Minibinder variants against a STAS/SEC14 domain-containing protein

The binder covers a mostly helical surface of the STAS/SEC14 domain-containing protein from Polyangium, where nonpolar side chains lie alongside polar and charged ones. It is a minibinder of 63 residues with two helices. All structures and binding effects here are model predictions, and experiments might show something different.

Target sequence: MSGGETRIGKHVVRLEPGDVLVMELRGKILPGEMKALAREADTRLLADGVVFVLCDIAEVTEFNQESRYELRDRPRKLPPHFVAYVGTPAPVRVVLDLIIRATSLITGAKIGHRFFDTRAAARAWFVEIRARSAPRASVTLGSVS

Starting binder sequence: SIDEEAKETLEKVEKLADYLEYVLTKPKFDSGEGKKERKRDAKQVEADLAVNKAKLQEEEAKQ

Predicted starting complex, target first:
């Protein structure tokens, strides 16, 4: 499936070839938008077998409490997957990293995350993960910053 | 326990994130005393986040 996209306010969610879910967020995340974005992402992770999420937040100006709450509360039932955060502003990066890591300890969720400056670097990381996950390899999930 | 320590750390991080987002991402605050106080408070918040990061890394190593 390619070219299909869902728009939530100024934000876009689309599935790209290779089972990469791309989320492009812009500006402020308004009330209810993070929940809708999370619901769309969860649907693809649960129903469509998506393993890779590329979350471009270079144009996000606020990472509000509702967004942090959704990040904190959703992971328990999700299958293992990987999230690449692209263009994360430094203050948001520290907060995101700590929330994701603490939540993983609490819930046991197997979500690997990493921060990148560019989408190309993020996609290269997904290629590396696929190579490790080929039929004979055990995948070790890790947070690296 | 590890779960309880991680929950305490998460709550501290959430409170610091609320304050940091309020202070750092609201550029409408004008210069003068408000800006000085905001800058001082932001430095304290960043230091507290660094402490919580180190604690979380220790908890992760216990797994």
């Amino acid at each position: 499936m390619s070219g299909g996209e869902t728009r939530i306010g100024k934000h876009v969610v689309r599935l790209e070839p290779g089972d990469v879910l791309v989320m492009e967020l812009r500006g402020k995340i308004l009330p209810g938008e993070m929940k809708a974005l999370a619901r769309e992402a969860d649907t693809r992770l649960l129903a469509d077998g998506v393993v890779f999420v590329l979350c471009d937040i270079a144009e996000v100006t606020e990472f509000n409490q509702e967004s942090r709450y959704e990040l904190r509360d959703r992971p328990r039932k999700l299958p293992p997957h990987f999230v690449a955060y692209v263009g994360t502003p430094a203050p948001v990066r520290v907060v995101l990293d700590l929330i994701i890591r603490a939540t993983s300890l609490i819930t046991g969720a197997k979500i690997g995350h990493r921060f990148f400056d560019t989408r190309a670097a993020a996609r290269a990381w997904f290629v590396e993960i696929r190579a490790r996950s080929a039929p004979r390899a055990s995948v070790t999930l890790g947070s690296v910053s | 326990s590890i779960d309880e320590e991680a929950k305490e750390t998460l709550e501290k991080v959430e409170k610091l994130a609320d304050y940091l987002e309020y202070v750092l991402t609201k550029p409408k605050f004008d210069s003068g005393e408000g800006k000085k106080e905001r800058k001082r408070d932001a430095k304290q918040v960043e230091a507290d986040l660094a402490v919580n990061k180190a604690k979380l890394q220790e908890e992760e190593a216990k797994q």

Each round makes replacements in the running best and is compared with it. At first this is the starting design, which has no reliably predicted position on the target.

1. The binder takes tyrosine in place of Ala6 in its first helix and phenylalanine in place of Glu59 in its second, and comes out behind in the prediction. Neither design is placed reliably, so contacts cannot explain the result.

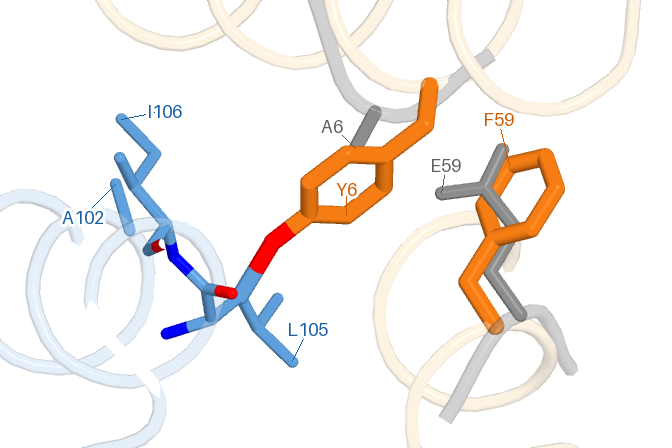
Tyrosine in place of Ala6 and phenylalanine in place of Glu59 near target Ala102, Leu105 and Ile106, with the old binder overlaid on the new pose (old side chains gray, new ones orange, target residues blue). In every panel, a dashed line is a polar contact in that particular model; some don't hold up in repeat predictions, and the text doesn't count them.

2. Phenylalanine in place of Leu10 in the first helix, with tyrosine in place of Leu56 in the second, is predicted to impair binding. Both rings add bulk, but the pose remains uncertain and neither can be blamed alone.

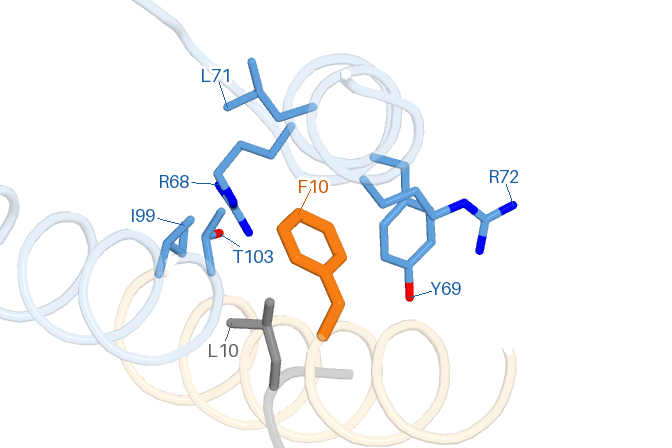
Phenylalanine in place of Leu10 near target Tyr69, Arg72 and Ile99, with the old binder overlaid on the new pose.

3. At the same positions, valine in place of Leu10 and histidine in place of Leu56 are computed to be unfavorable. Both offer less aliphatic surface than leucine, though there are no dependable contacts to show whether that matters.

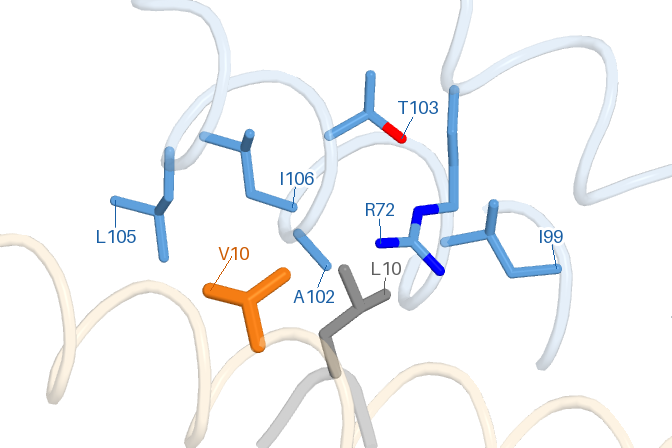
Valine in place of Leu10, with target Arg72, Ile99, Ala102 and Ile106.

4. Tyrosine in place of Leu10, on its own, leaves predicted binding about level. This variant does have a well-defined pose, with the ring against target Tyr69, Arg72, Ile99, Ala102 and Ile106. The site appears to have room for an aromatic side chain, but without a clear gain Leu10 stays.

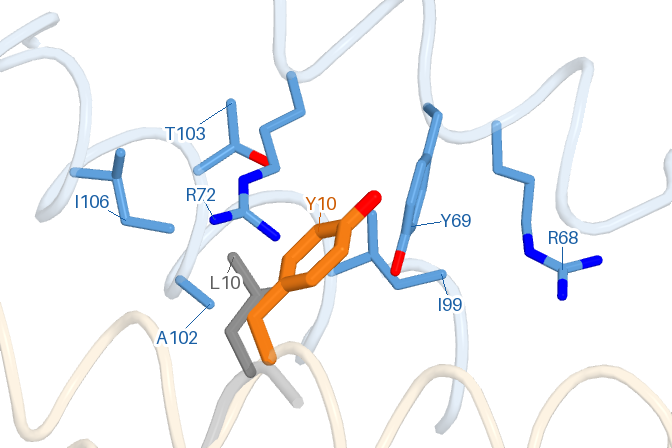
Tyrosine in place of Leu10 among target Tyr69, Arg72, Ile99, Ala102 and Ile106.

5. With arginine in place of Glu21 in the first helix and phenylalanine in place of Glu60 in the second, the design falls behind in the prediction. Two acidic groups disappear at once, and the uncertain pose offers no explanation.

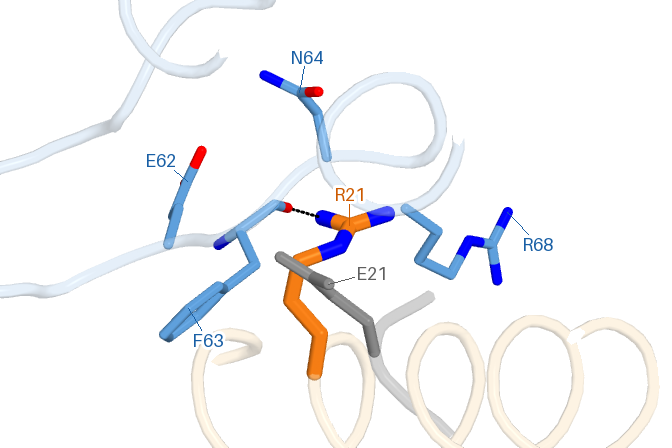
Arginine in place of Glu21, with target Glu62, Asn64 and Arg68.

6. Asparagine in place of Leu10 is predicted to impair binding. No contacts can be assigned. Since tyrosine is tolerated here and a small polar amide is not, position 10 probably needs a sizeable nonpolar surface.

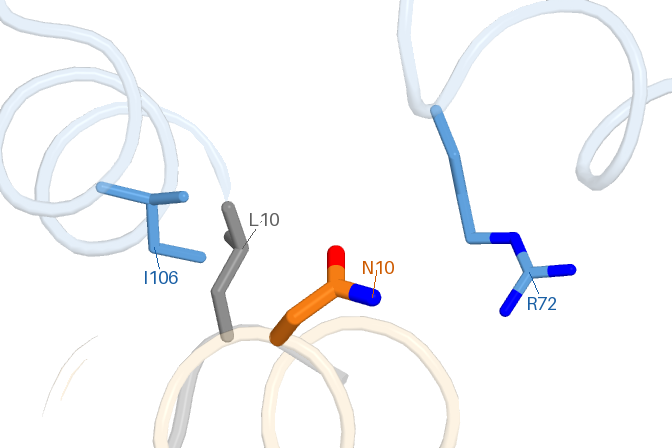
Asparagine in place of Leu10 near target Arg72 and Ile106, with the old binder overlaid on the new pose.

7. Tryptophan in place of Asp18, in the first helix, is computed to be unfavorable. Either the lost charge or the large ring could be responsible, and the placement is too doubtful to tell.

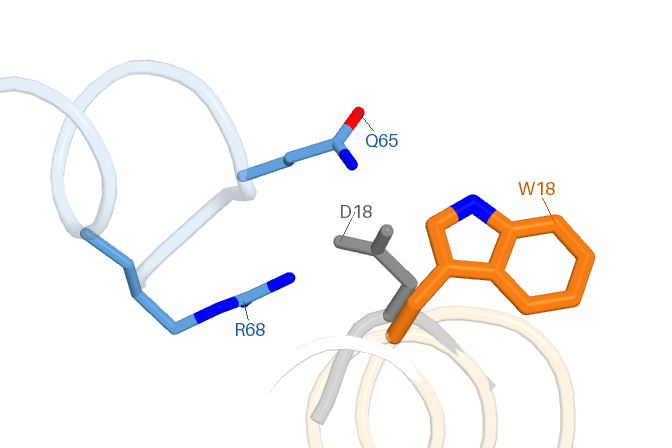
Tryptophan in place of Asp18, beside target Gln65 and Arg68.

8. One position earlier, glutamate in place of Ala17 comes out behind in the prediction. A long charged side chain may fit poorly where a methyl group sat, but no trustworthy pose supports this. The starting design remains the running best.

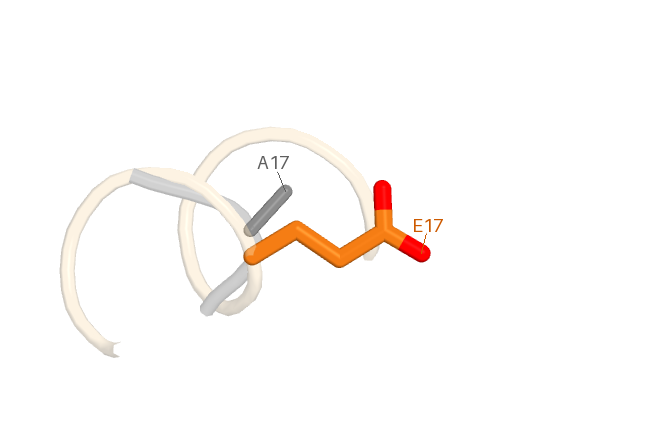
Glutamate in place of Ala17, with the old binder overlaid on the new pose and no target residue near enough to draw.

9. Lysine in place of Asp3 in the first helix, with tyrosine in place of Glu46 in the second, is predicted to improve binding greatly. The binder now has a well-defined pose: Lys3 rests on target Ile106, and Tyr46 lies against target Pro91 and Val94. Lysine's hydrocarbon stem and tyrosine's ring plausibly suit these nonpolar partners better than carboxylates do, although their separate shares are unknown. Both are carried forward.

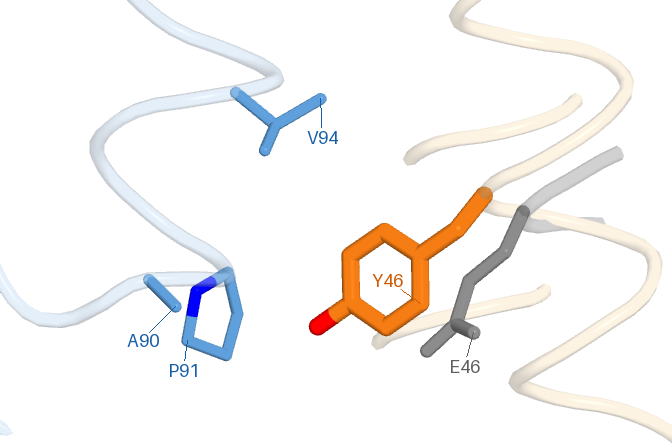
Tyrosine in place of Glu46, with target Ala90, Pro91 and Val94.

10. Phenylalanine in place of Leu24 in the first helix and arginine in place of Leu49 in the second put the design far behind in the prediction. In the running best, Leu24 touches target Pro91, and Leu49 covers target Val94 and Leu98. The variant can no longer be placed reliably. A charge on that hydrophobic patch, crowding by the ring, or both could be the cause. The leucines stay.

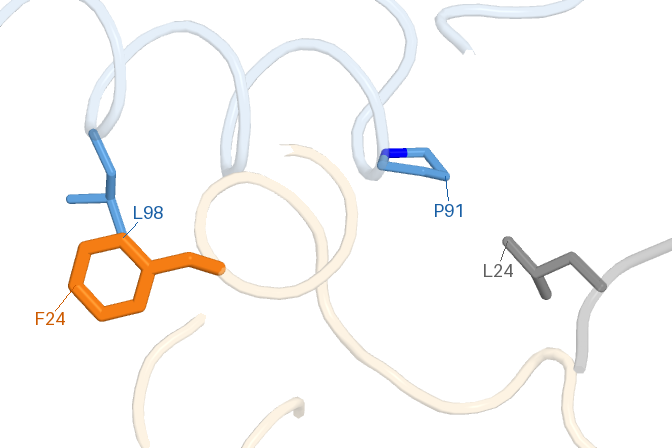
Phenylalanine in place of Leu24 near target Pro91 and Leu98, with the variant overlaid on the earlier design's pose.

11. Glutamate in place of Lys7 in the first helix, together with lysine in place of Tyr46, is computed to be strongly unfavorable. Beforehand, Lys7 leans on target Ile106 and Tyr46 on target Pro91 and Val94; afterward, the pose is uncertain. As in round 9, an acid near target Ile106 or a charge at binder position 46 may be costly, but neither round separates the two. The pair is dropped.

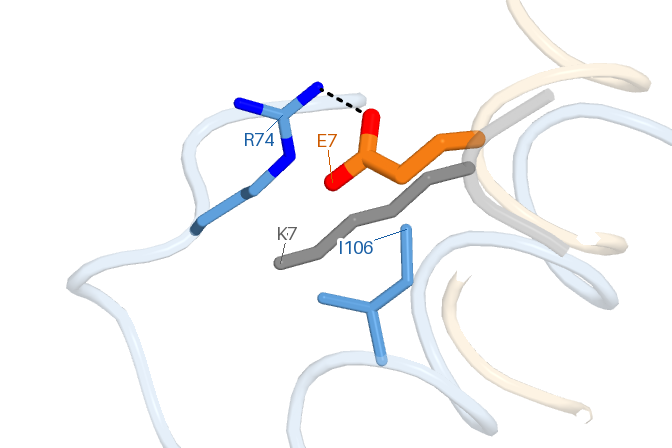
Glutamate in place of Lys7, with target Arg74 and Ile106.

12. Asparagine in place of Asp18 and valine in place of Leu24 are predicted to impair binding. Asp18 forms a salt bridge with target Arg68, which neutral Asn18 trades for hydrogen bonds to target Gln65 and Arg68. The shorter Val24 loses steady contact with target Pro91, and binder Ala17 no longer meets target Arg68. Any of these losses may contribute, and neither replacement is kept.

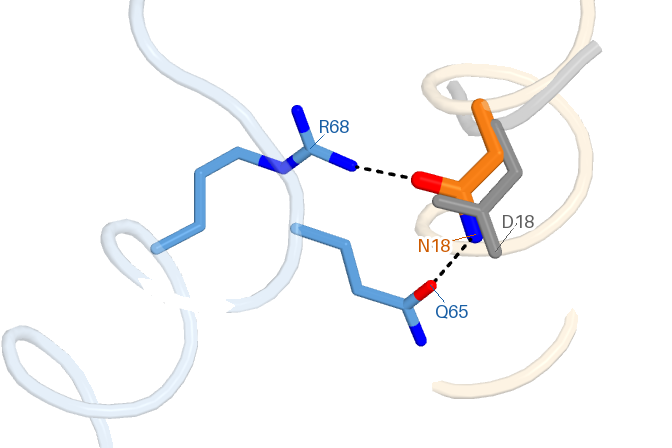
Asparagine in place of Asp18, beside target Gln65 and Arg68.

13. With glutamine in place of Glu14 in the first helix and leucine in place of Glu59, the binder comes out ahead in the prediction. Glu14 makes salt bridges with target Arg68 and Arg72. Gln14 instead hydrogen-bonds to the backbone and side chain of target Arg68 and lies against target Tyr69. Leu59 settles onto target Leu105, which Glu59 only grazes. Binder Ile2, Asp18 and Leu20 lose their packing against target Leu105, Gln65 and Pro91, respectively. The new interactions seem to outweigh the losses, though neither replacement can be credited alone. Both enter the running best.

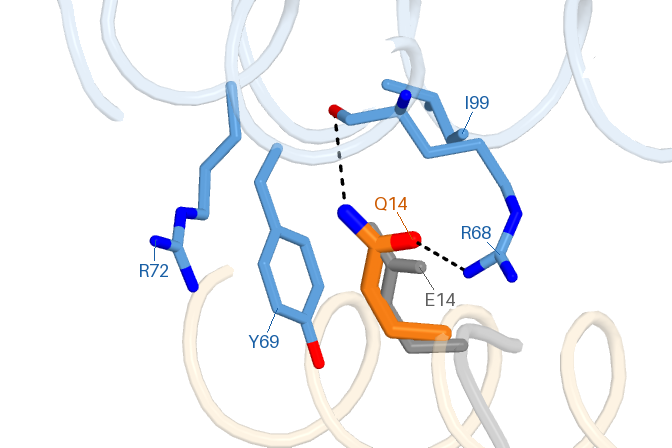
Glutamine in place of Glu14, with target Arg68, Tyr69, Arg72 and Ile99.

14. Leucine in place of Gln14 is computed to be favorable. It gives up the hydrogen bonds and nestles among target Arg68, Tyr69, Arg72 and Ile99. Binder Asp18 regains its packing against target Gln65 and both touches and hydrogen-bonds to target Tyr69, while binder Tyr46 loses contact with target Pro91. Despite its charges, this site seems to act as a hydrophobic pocket, walled partly by the arginines' hydrocarbon stems. Leu14 is carried forward.

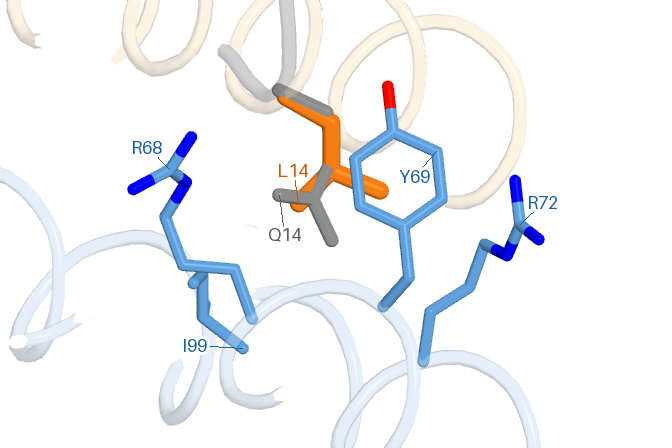
Leucine in place of Gln14, with target Arg68, Tyr69, Arg72 and Ile99.

15. Isoleucine in place of Val13 in the first helix, with phenylalanine in place of Leu56, comes out behind in the prediction. Ile13 meets target Leu98 just as valine does. Phe56 keeps leucine's contacts with target Leu98 and Ala102 and adds target Arg101 and Leu105, but binder Leu10 parts from target Ile106. The added bulk may disturb neighboring packing, and the running best is unchanged.

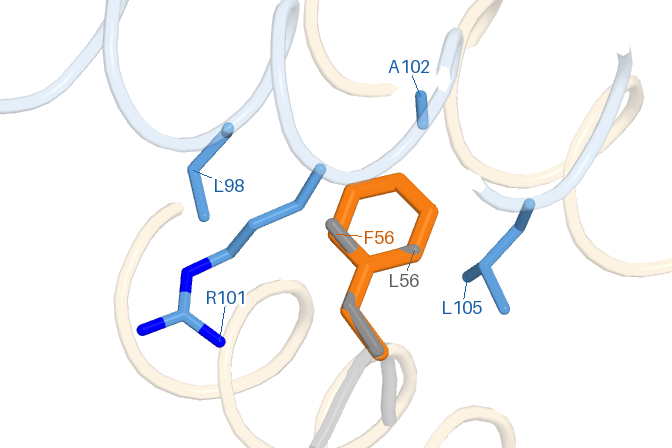
Phenylalanine in place of Leu56, with target Leu98, Arg101, Ala102 and Leu105.

16. Aspartate in place of Glu60 makes no clear difference to predicted binding. Glu60 forms a salt bridge with target Arg101 and rests on target Leu105, whereas the shorter Asp60 only brushes that leucine. These contacts near the binder's end apparently contribute little. Glu60 stays.

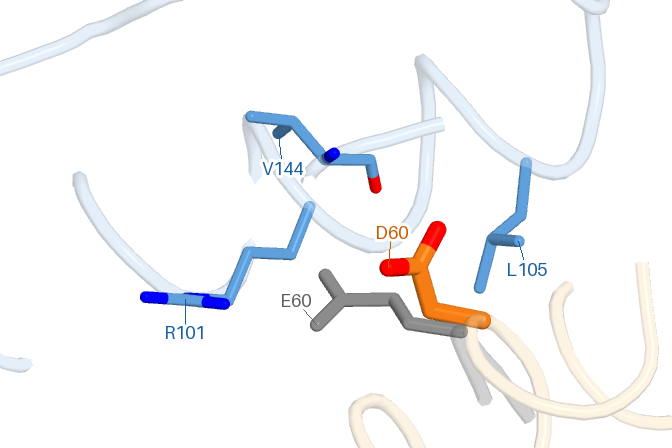
Aspartate in place of Glu60, with target Arg101, Leu105 and Val144.

The best design overall comes from round 14 and is far ahead of the start in the prediction, with a confidently modelled interface. It differs from the start by Lys3, Leu14, Tyr46 and Leu59.

Final binder sequence: SIKEEAKETLEKVLKLADYLEYVLTKPKFDSGEGKKERKRDAKQVYADLAVNKAKLQELEAKQ

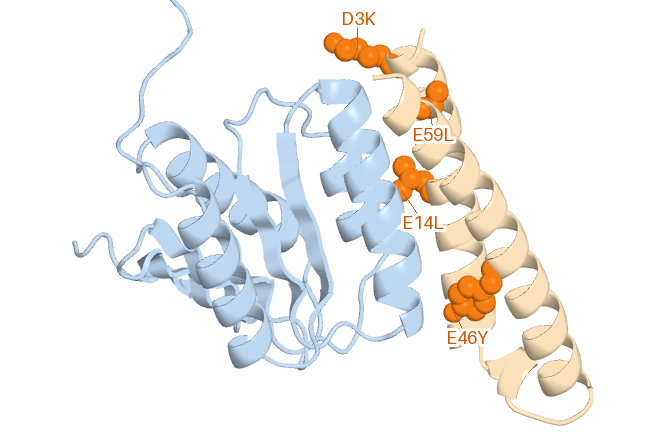
The whole final complex, with the target pale blue, the binder pale orange and the side chains that differ from the start as orange spheres.

The predictions favor nonpolar cover for the target helix running from Pro91 to Ile106. Binder Leu24, Tyr46 and Leu49 cover the end around target Pro91 and Val94. Binder Leu10, Val13, Ala17 and Leu56 line the middle, while Ala6, Leu59 and the stems of Lys3 and Lys7 cover target Leu105 and Ile106. Binder position 10 accepts leucine or tyrosine.

Around target Arg68 and Arg72, the predictions favor leucine over glutamine at binder position 14, with binder Glu11, Asp18 and Glu21 supplying nearby salt bridges. Binder Lys53 pairs with target Asp97, and position 60 accepts either acid.

They disfavor a small polar residue at binder position 10, glutamate at 17 and tryptophan at 18. On the weaker evidence of paired replacements, they also argue against acids at 3 and 7, charges at 46 and 49, resizing Leu24, and rings at 56.